# Changing a nanobody against an ACT domain-containing protein

The target, from an ACT domain-containing protein of Bacillota: MLVNQIAVFLENRKGRICEFSRVLKEADVNIQAMSIADTMEYGILRAITDNNEKAIKVLKENGFNVASTDLVGFKVDDKPGEMYKVLQILDEHKINIAYLYSFARAGAAKSVILLKVDDNDETMKILKASGINLIDDNVL

The starting binder, a nanobody (VHH): EVQLVESGGGQVETGGSLRLSCQASGSNFGDLIVAWFRQRPGKEREFVATINISTGATTYGSSVKGRFTISRDNAKSTVYLQMNSLKPEDTAVYYCYAGNDVSYSWGQGTQVTVSS

Modelled complex:
Amino acid sequence: MLVNQIAVFLENRKGRICEFSRVLKEADVNIQAMSIADTMEYGILRAITDNNEKAIKVLKENGFNVASTDLVGFKVDDKPGEMYKVLQILDEHKINIAYLYSFARAGAAKSVILLKVDDNDETMKILKASGINLIDDNVL
Amino acid sequence: EVQLVESGGGQVETGGSLRLSCQASGSNFGDLIVAWFRQRPGKEREFVATINISTGATTYGSSVKGRFTISRDNAKSTVYLQMNSLKPEDTAVYYCYAGNDVSYSWGQGTQVTVSS
């Protein structure tokens, strides 16, 4: 019950983000969420698509260095303090969160949270025991 | 946090070869993307080659494709850059870079000097 993410190494960033988008467009793959972790000369583009298998294939064919990563996903009510409640549970269990995506769609009652953690199984167990609704690629 | 130790730099004549090494520690080697960048005198740091440790996939900069080979030895947590048919324009400080989708590090750099 994990959300699969692709990660793309951007060793030469001039035009590479646009090229990434073009390659997925031409393959009819939709980008559902995206984030870039920039460094000085180099970045990692993180994306969730509606067809990661196809995305990985076409990106590799077009010269991108691509990996996949599994994230822990859950929804919270889109109200003040709801995300804090979940993050506090994880902090109490000493779960390190390397990064997260947090977004809400227009008209949606819930925000979607995706986490990169060291131990997915442990984190999922803690969240389930606390009554948190986990998601996977199908619920995204 | 990954720590990187570079070695193998030095001086060589045009047409010669060198092999650079980058040994990684302090992180799961299998999760890393490892790359070589170089900085020629008065130029910006430029991409040379990269390898995805988990898949073995490689990519090369156009100026080195066909002459340089990046490889890995998972048992030693080490990445190599075999540089053949060296040219004076390959003279640079070569930097190892290693990272994953959460963190990264740069090596201290090793000087490669190609004499005519």

The site spans target strands carrying Phe9, Ile44, Arg46, Tyr99 and Lys116, loops carrying Tyr42 and Asn65, and a helix carrying Lys60. Numbering is sequential along each chain rather than by an antibody scheme.

All structures and binding effects here, however plausible, are predictions rather than measurements. Each round is compared with the reference, the best design so far. At first this is the starting nanobody, which has no reliably modelled position on the target.

## Round 1: N52R/Y97P/V102F

Q: What does N52R/Y97P/V102F do in CDR2 and CDR3?

A: Predicted binding is reduced. Neither design docks convincingly, so contacts cannot explain the loss.

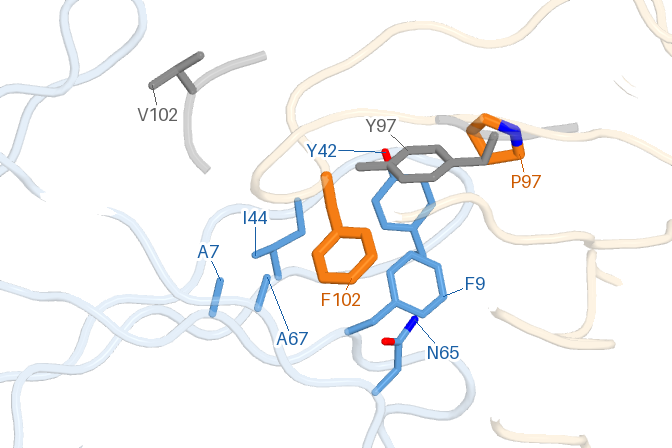
V102F and Y97P near target Phe9, Tyr42 and Ile44, with the old binder overlaid on the new pose, old side chains gray, new ones orange and target residues blue. Throughout, dashed lines are the polar contacts of just the one model drawn; the description keeps to bonds found in a majority of the models.

## Round 2: Y97K/N100G/D101G

Q: How does CDR3 respond to Y97K/N100G/D101G?

A: The set is predicted to be deleterious. Two glycines may loosen the loop, but there is no dependable pose to check this against.

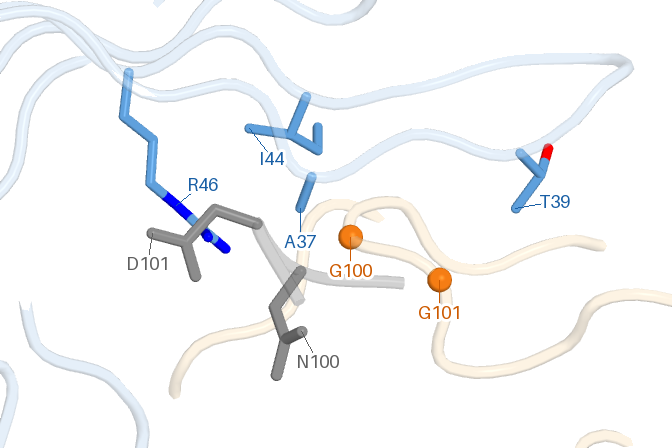
D101G and N100G near target Ile44 and Arg46, with the old binder overlaid on the new pose.

## Round 3: D101N/V102I

Q: What about the conservative CDR3 pair D101N/V102I?

A: Predicted affinity is lower. The binder loses a negative charge and gains a little bulk, and its placement stays too uncertain to interpret.

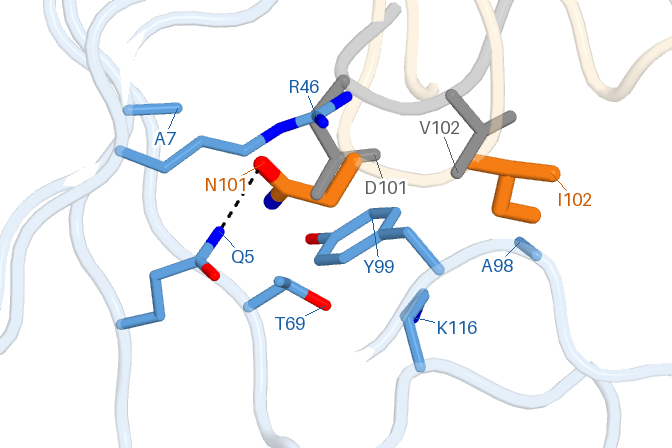
D101N and V102I near target Arg46, Tyr99 and Lys116.

## Round 4: I33E/D101N/Y104W

Q: What follows from I33E/D101N/Y104W?

A: It is expected to hurt. A negative charge moves from CDR3 to CDR1 and one ring grows, again without a trustworthy interface to explain the result.

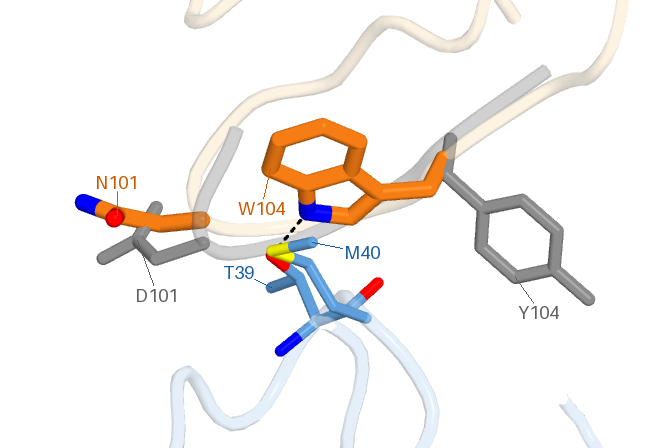
D101N and Y104W near target Thr39 and Met40, with the old binder overlaid on the new pose.

## Round 5: I33W/G99A/S103Y

Q: How does I33W/G99A/S103Y fare?

A: Predicted binding is greatly improved, and this becomes the reference. A defined pose appears, with CDR1 Trp33 lying across target Ala7, Val8, Phe9, Ile44 and Asn65 to Ala67, and hydrogen-bonding to Asn65. In CDR3, Ala99 meets target Ile44, while Tyr103 finds no lasting partner. Covering this largely nonpolar patch probably helps, though no single change can take the credit.

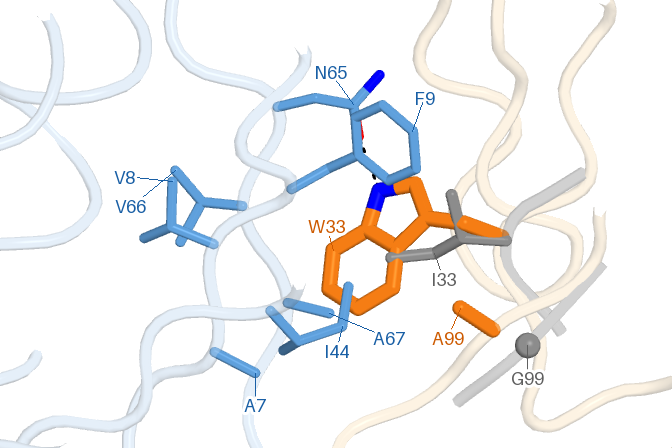
I33W and G99A near target Phe9, Ile44 and Asn65.

## Round 6: T50I/Y97H/V102G

Q: What is the effect of T50I/Y97H/V102G?

A: It is predicted to weaken binding. Binder residue 50 still touches target Phe9, but residue 97 leaves that ring to hydrogen-bond with target Tyr42, and the pose shifts. Glycine gives up the packing of binder Val102 against target Ala98, Tyr99 and Lys116. The lost nonpolar contact may outweigh a new salt bridge from binder Asp101 to target Arg46.

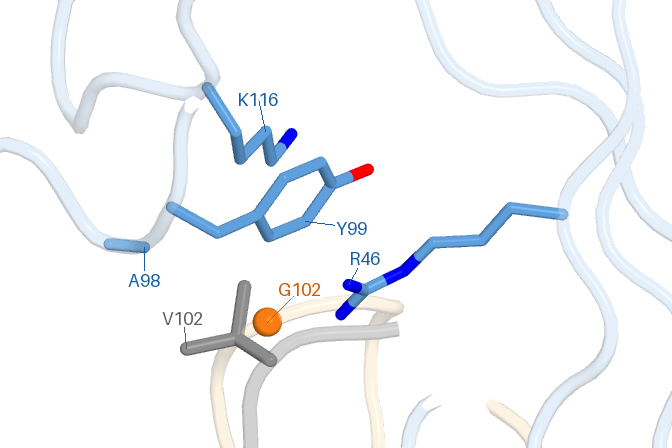
V102G near target Ala98, Tyr99 and Lys116.

## Round 7: T50N/N100T/Y104F

Q: Where does T50N/N100T/Y104F lead?

A: Predicted affinity is lower. Binder residue 50 stays against target Phe9 and the other two remain peripheral, so their own contacts explain little. The cause may be indirect, as binder Asp101 loses its salt bridge to target Lys116, and binder Thr59 its hydrogen bond to target Asn65.

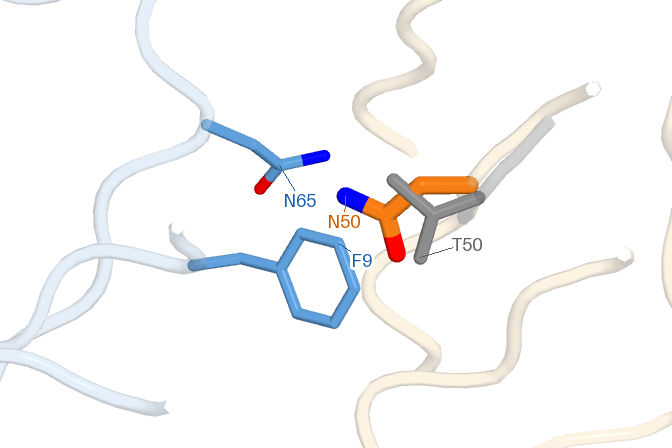
T50N near target Phe9 and Asn65.

## Round 8: W33Y/D101Q

Q: What happens with W33Y/D101Q?

A: Predicted binding is sharply reduced, and no reliable pose remains. Binder Trp33 gives way to a smaller ring. In the reference, binder Asp101 hydrogen-bonds with target Arg46 and Tyr99 and forms a salt bridge to target Lys116, which neutral glutamine cannot make. Either change could be responsible.

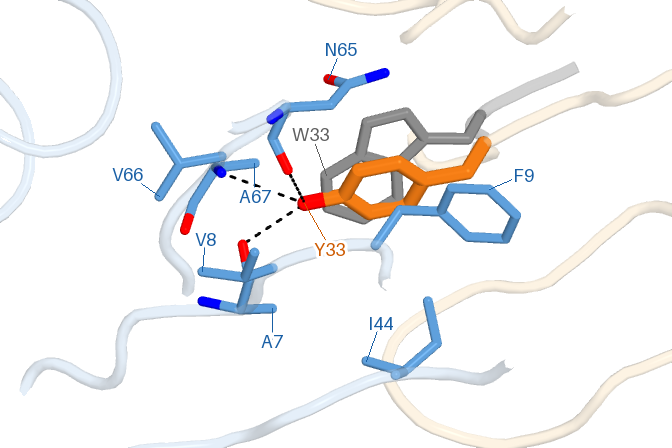
W33Y near target Phe9, Ile44 and Asn65.

## Round 9: W33L/A57Q

Q: And W33L/A57Q?

A: The pair is predicted to be strongly deleterious. Of tryptophan's broad footprint, binder Leu33 keeps only target Phe9 and Asn65. In CDR2, Gln57 merely grazes the target loop and lacks Ala57's backbone hydrogen bond to target Asn65. Binder Phe47 and Thr50 also leave target Phe9, suggesting a poorly covered nonpolar patch.

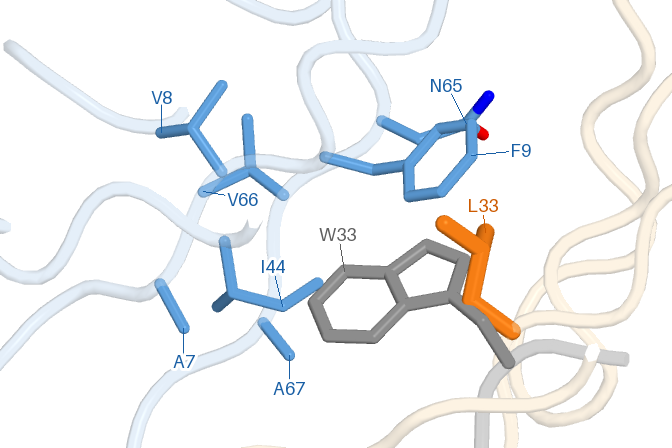
W33L near target Phe9, Ile44 and Asn65.

## Round 10: T55D/Y97T

Q: What comes of T55D/Y97T?

A: It is predicted to strengthen binding, and both changes enter the reference. Binder Thr55 has no stable partner, whereas Asp55 pairs with the positive charge of target Lys60, a plausible source of the gain. Binder residue 97 trades target Phe9 for packing and a hydrogen bond with target Tyr42, while framework Phe37 and Arg45 reach target Glu41.

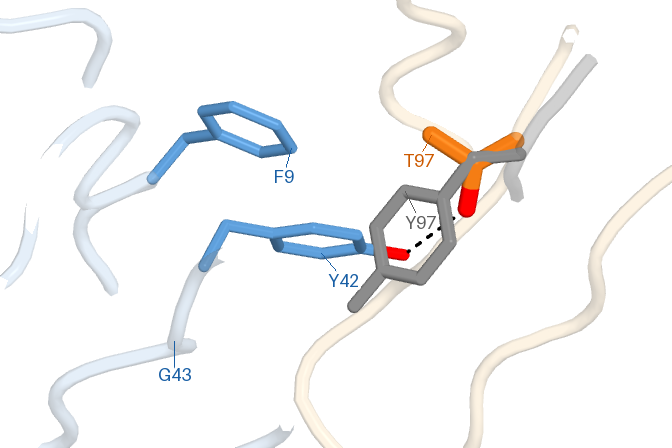
Y97T near target Phe9, Tyr42 and Gly43.

## Round 11: W33F/I53S/G56N

Q: How does W33F/I53S/G56N compare?

A: Predicted binding is essentially unchanged, and the reference stays. Binder Phe33 keeps most of tryptophan's packing without the hydrogen bond to target Asn65, suggesting that bond is dispensable. CDR2 positions 53 and 56 make no persistent contact before or after. Framework Phe37 and Phe47 regain target Phe9, perhaps offsetting the lost salt bridge to target Lys116.

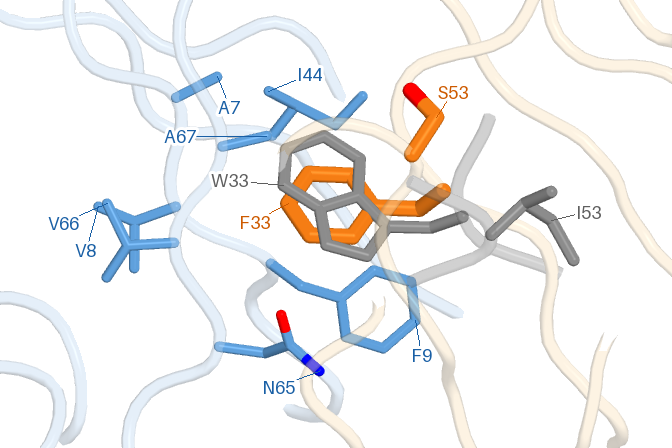
W33F and I53S, shown with target Phe9, Ile44 and Asn65.

## Round 12: W33I/A57F/T97Y

Q: What does W33I/A57F/T97Y do?

A: Predicted affinity is higher, making this the reference. Binder Ile33 covers less than tryptophan, touching target Phe9, Val66 and Ala67. Binder Phe57, however, keeps the backbone hydrogen bond to target Asn65 and adds packing against that residue and target Lys60. Binder Tyr97 returns from target Tyr42 to Phe9, joined by framework Phe37 and Phe47. The added aromatic packing may more than repay the smaller residue at 33.

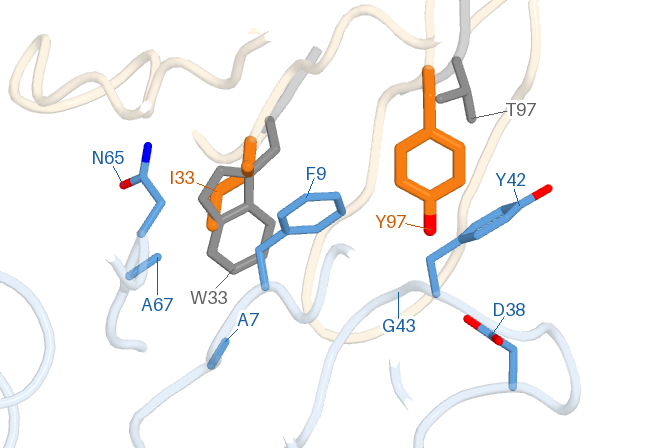
W33I and T97Y near target Phe9, Tyr42 and Ala67.

## Round 13: Y97N/A99F

Q: What results from Y97N/A99F in CDR3?

A: The pair is expected to hurt. Binder Phe99 touches target Ile44 as alanine does, while binder residue 97 switches from target Phe9 to Tyr42. That switch accompanies a gain in round 10, so it is an incomplete explanation. Bulk at 99 may disturb the fit, since binder Ile33 loses target Phe9 and the salt bridge to target Lys116 breaks.

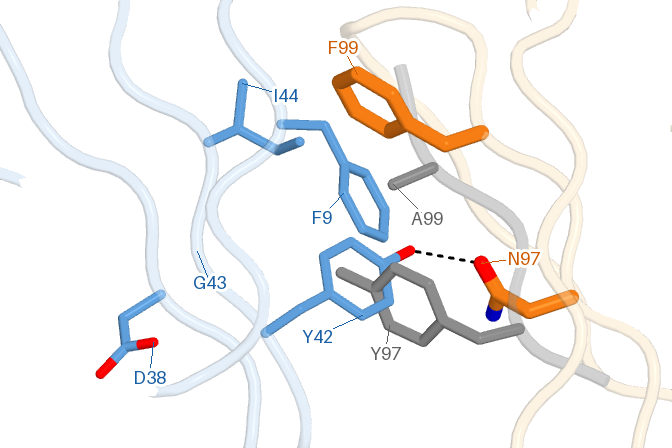
Y97N and A99F near target Phe9, Tyr42 and Ile44.

## Round 14: D55Y/F57L/V102P

Q: How does the binder take D55Y/F57L/V102P?

A: Predicted binding is greatly reduced. Binder Tyr55 hydrogen-bonds to the target backbone but forfeits the salt bridge to target Lys60. Binder Leu57 loses both the packing against target Lys60 and the backbone hydrogen bond to target Asn65. Binder Pro102 keeps valine's partners, so the CDR2 losses seem the likelier cause, although proline may also strain CDR3.

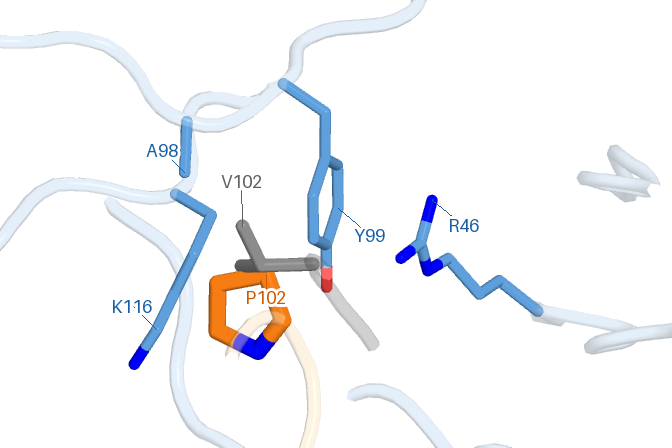
V102P near target Ala98, Tyr99 and Lys116.

## Round 15: N52S/T59S

Q: What do the two CDR2 serines of N52S/T59S do?

A: They are predicted to weaken binding. Binder Ser52 lacks Asn52's hydrogen bond to the backbone of target Val66, perhaps because it is shorter. Binder Ser59 gains one to the backbone of target Gly63, but binder Phe57 loses its bond to target Asn65.

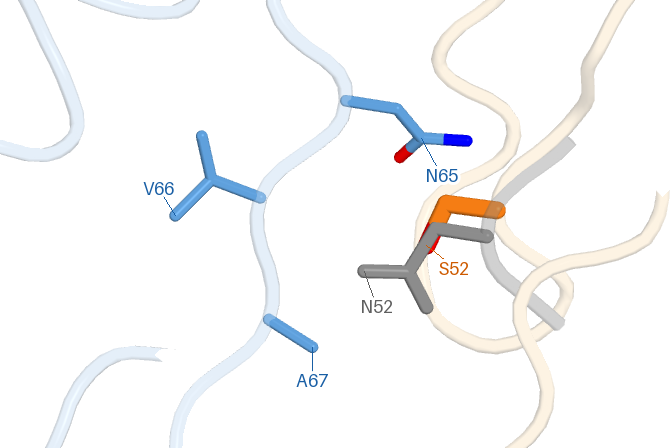
N52S near target Asn65, Val66 and Ala67.

## Round 16: D55I/D101L/Y104F

Q: What happens when D55I/D101L/Y104F makes the binder more hydrophobic?

A: Predicted affinity is far lower, and the binder no longer docks reliably. The acidic partners of target Lys60 and Lys116 are both gone, as is the hydroxyl of binder Tyr104, a residue that rests against target Asp38 and Met40 in the reference. Lost charge pairing is a likely cause.

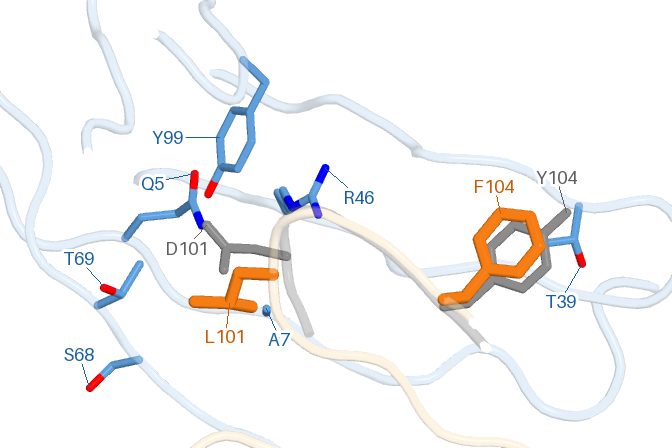
D101L and Y104F near target Thr39, Arg46 and Tyr99.

## Round 17: I33W/A99V

Q: How does I33W/A99V fare in this background?

A: It is predicted to be deleterious. Binder Trp33 recovers its wide footprint, and binder Val99 reaches target Phe9 as well as Ile44. Yet binder Thr50 loses its hydrogen bond to target Asn65, and binder Asp101 its salt bridge to target Lys116. The two larger side chains may push these polar pairs apart.

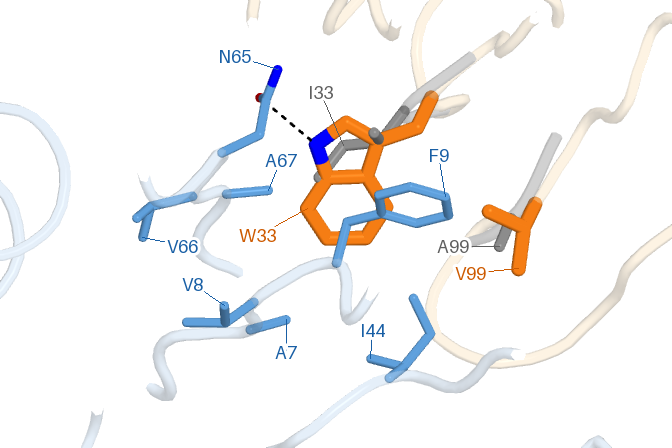
I33W and A99V near target Phe9, Ile44 and Asn65.

## Round 18: T50G/I51M/F57Y

Q: What is the effect of T50G/I51M/F57Y in CDR2?

A: It is expected to hurt badly. Glycine removes binder Thr50's packing against target Phe9 and its hydrogen bond to target Asn65. Binder residue 51 stays marginal, while binder Tyr57 keeps phenylalanine's packing but hydrogen-bonds to the backbone of target Lys60 instead of to Asn65. Weaker anchoring at target Asn65 may underlie the drop.

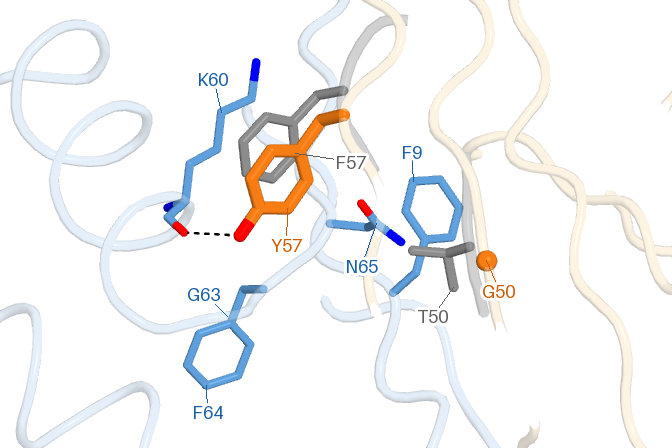
F57Y and T50G near target Phe9, Lys60 and Asn65.

## The resulting design

The best design overall comes from round 12: EVQLVESGGGQVETGGSLRLSCQASGSNFGDLIVAWFRQRPGKEREFVATINISDGFTTYGSSVKGRFTISRDNAKSTVYLQMNSLKPEDTAVYYCYAANDVYYSWGQGTQVTVSS

It differs from the start by T55D/A57F/G99A/S103Y, since positions 33 and 97 have returned to their original residues. Its predicted binding is greatly improved, and its interface is modelled with confidence.

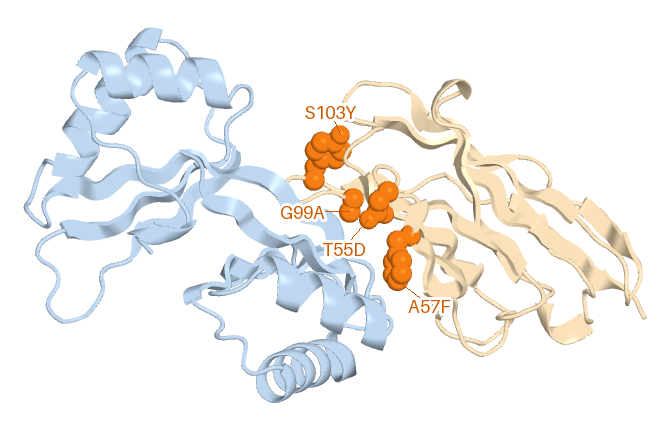
The whole final complex, with the target pale blue, the binder pale orange and the side chains that differ from the start as orange spheres.

## What this target wants from a binder

Every round combines changes, so preferences at single positions are inferences. The predictions favor a largely nonpolar, aromatic surround for target Phe9, supplied by binder Ile33, Ala35, Phe37, Phe47, Thr50 and Tyr97, with a small Ala99 against target Ile44. Binder position 33 accepts isoleucine, tryptophan or phenylalanine, depending on its neighbors.

In CDR2, they favor an acidic Asp55 and an aromatic Phe57 at target Lys60, with binder Thr50, Asn52 and the Phe57 backbone hydrogen-bonding along target Asn65 and Val66. In CDR3, they favor an acidic Asp101 and a nonpolar Val102 against target Tyr99 and Lys116.

They disfavor designs that remove either aspartate, cut binder position 50 or 102 down to glycine, or enlarge binder Ala99. Extra packing is generally not expected to help when it costs the surrounding salt bridges and hydrogen bonds.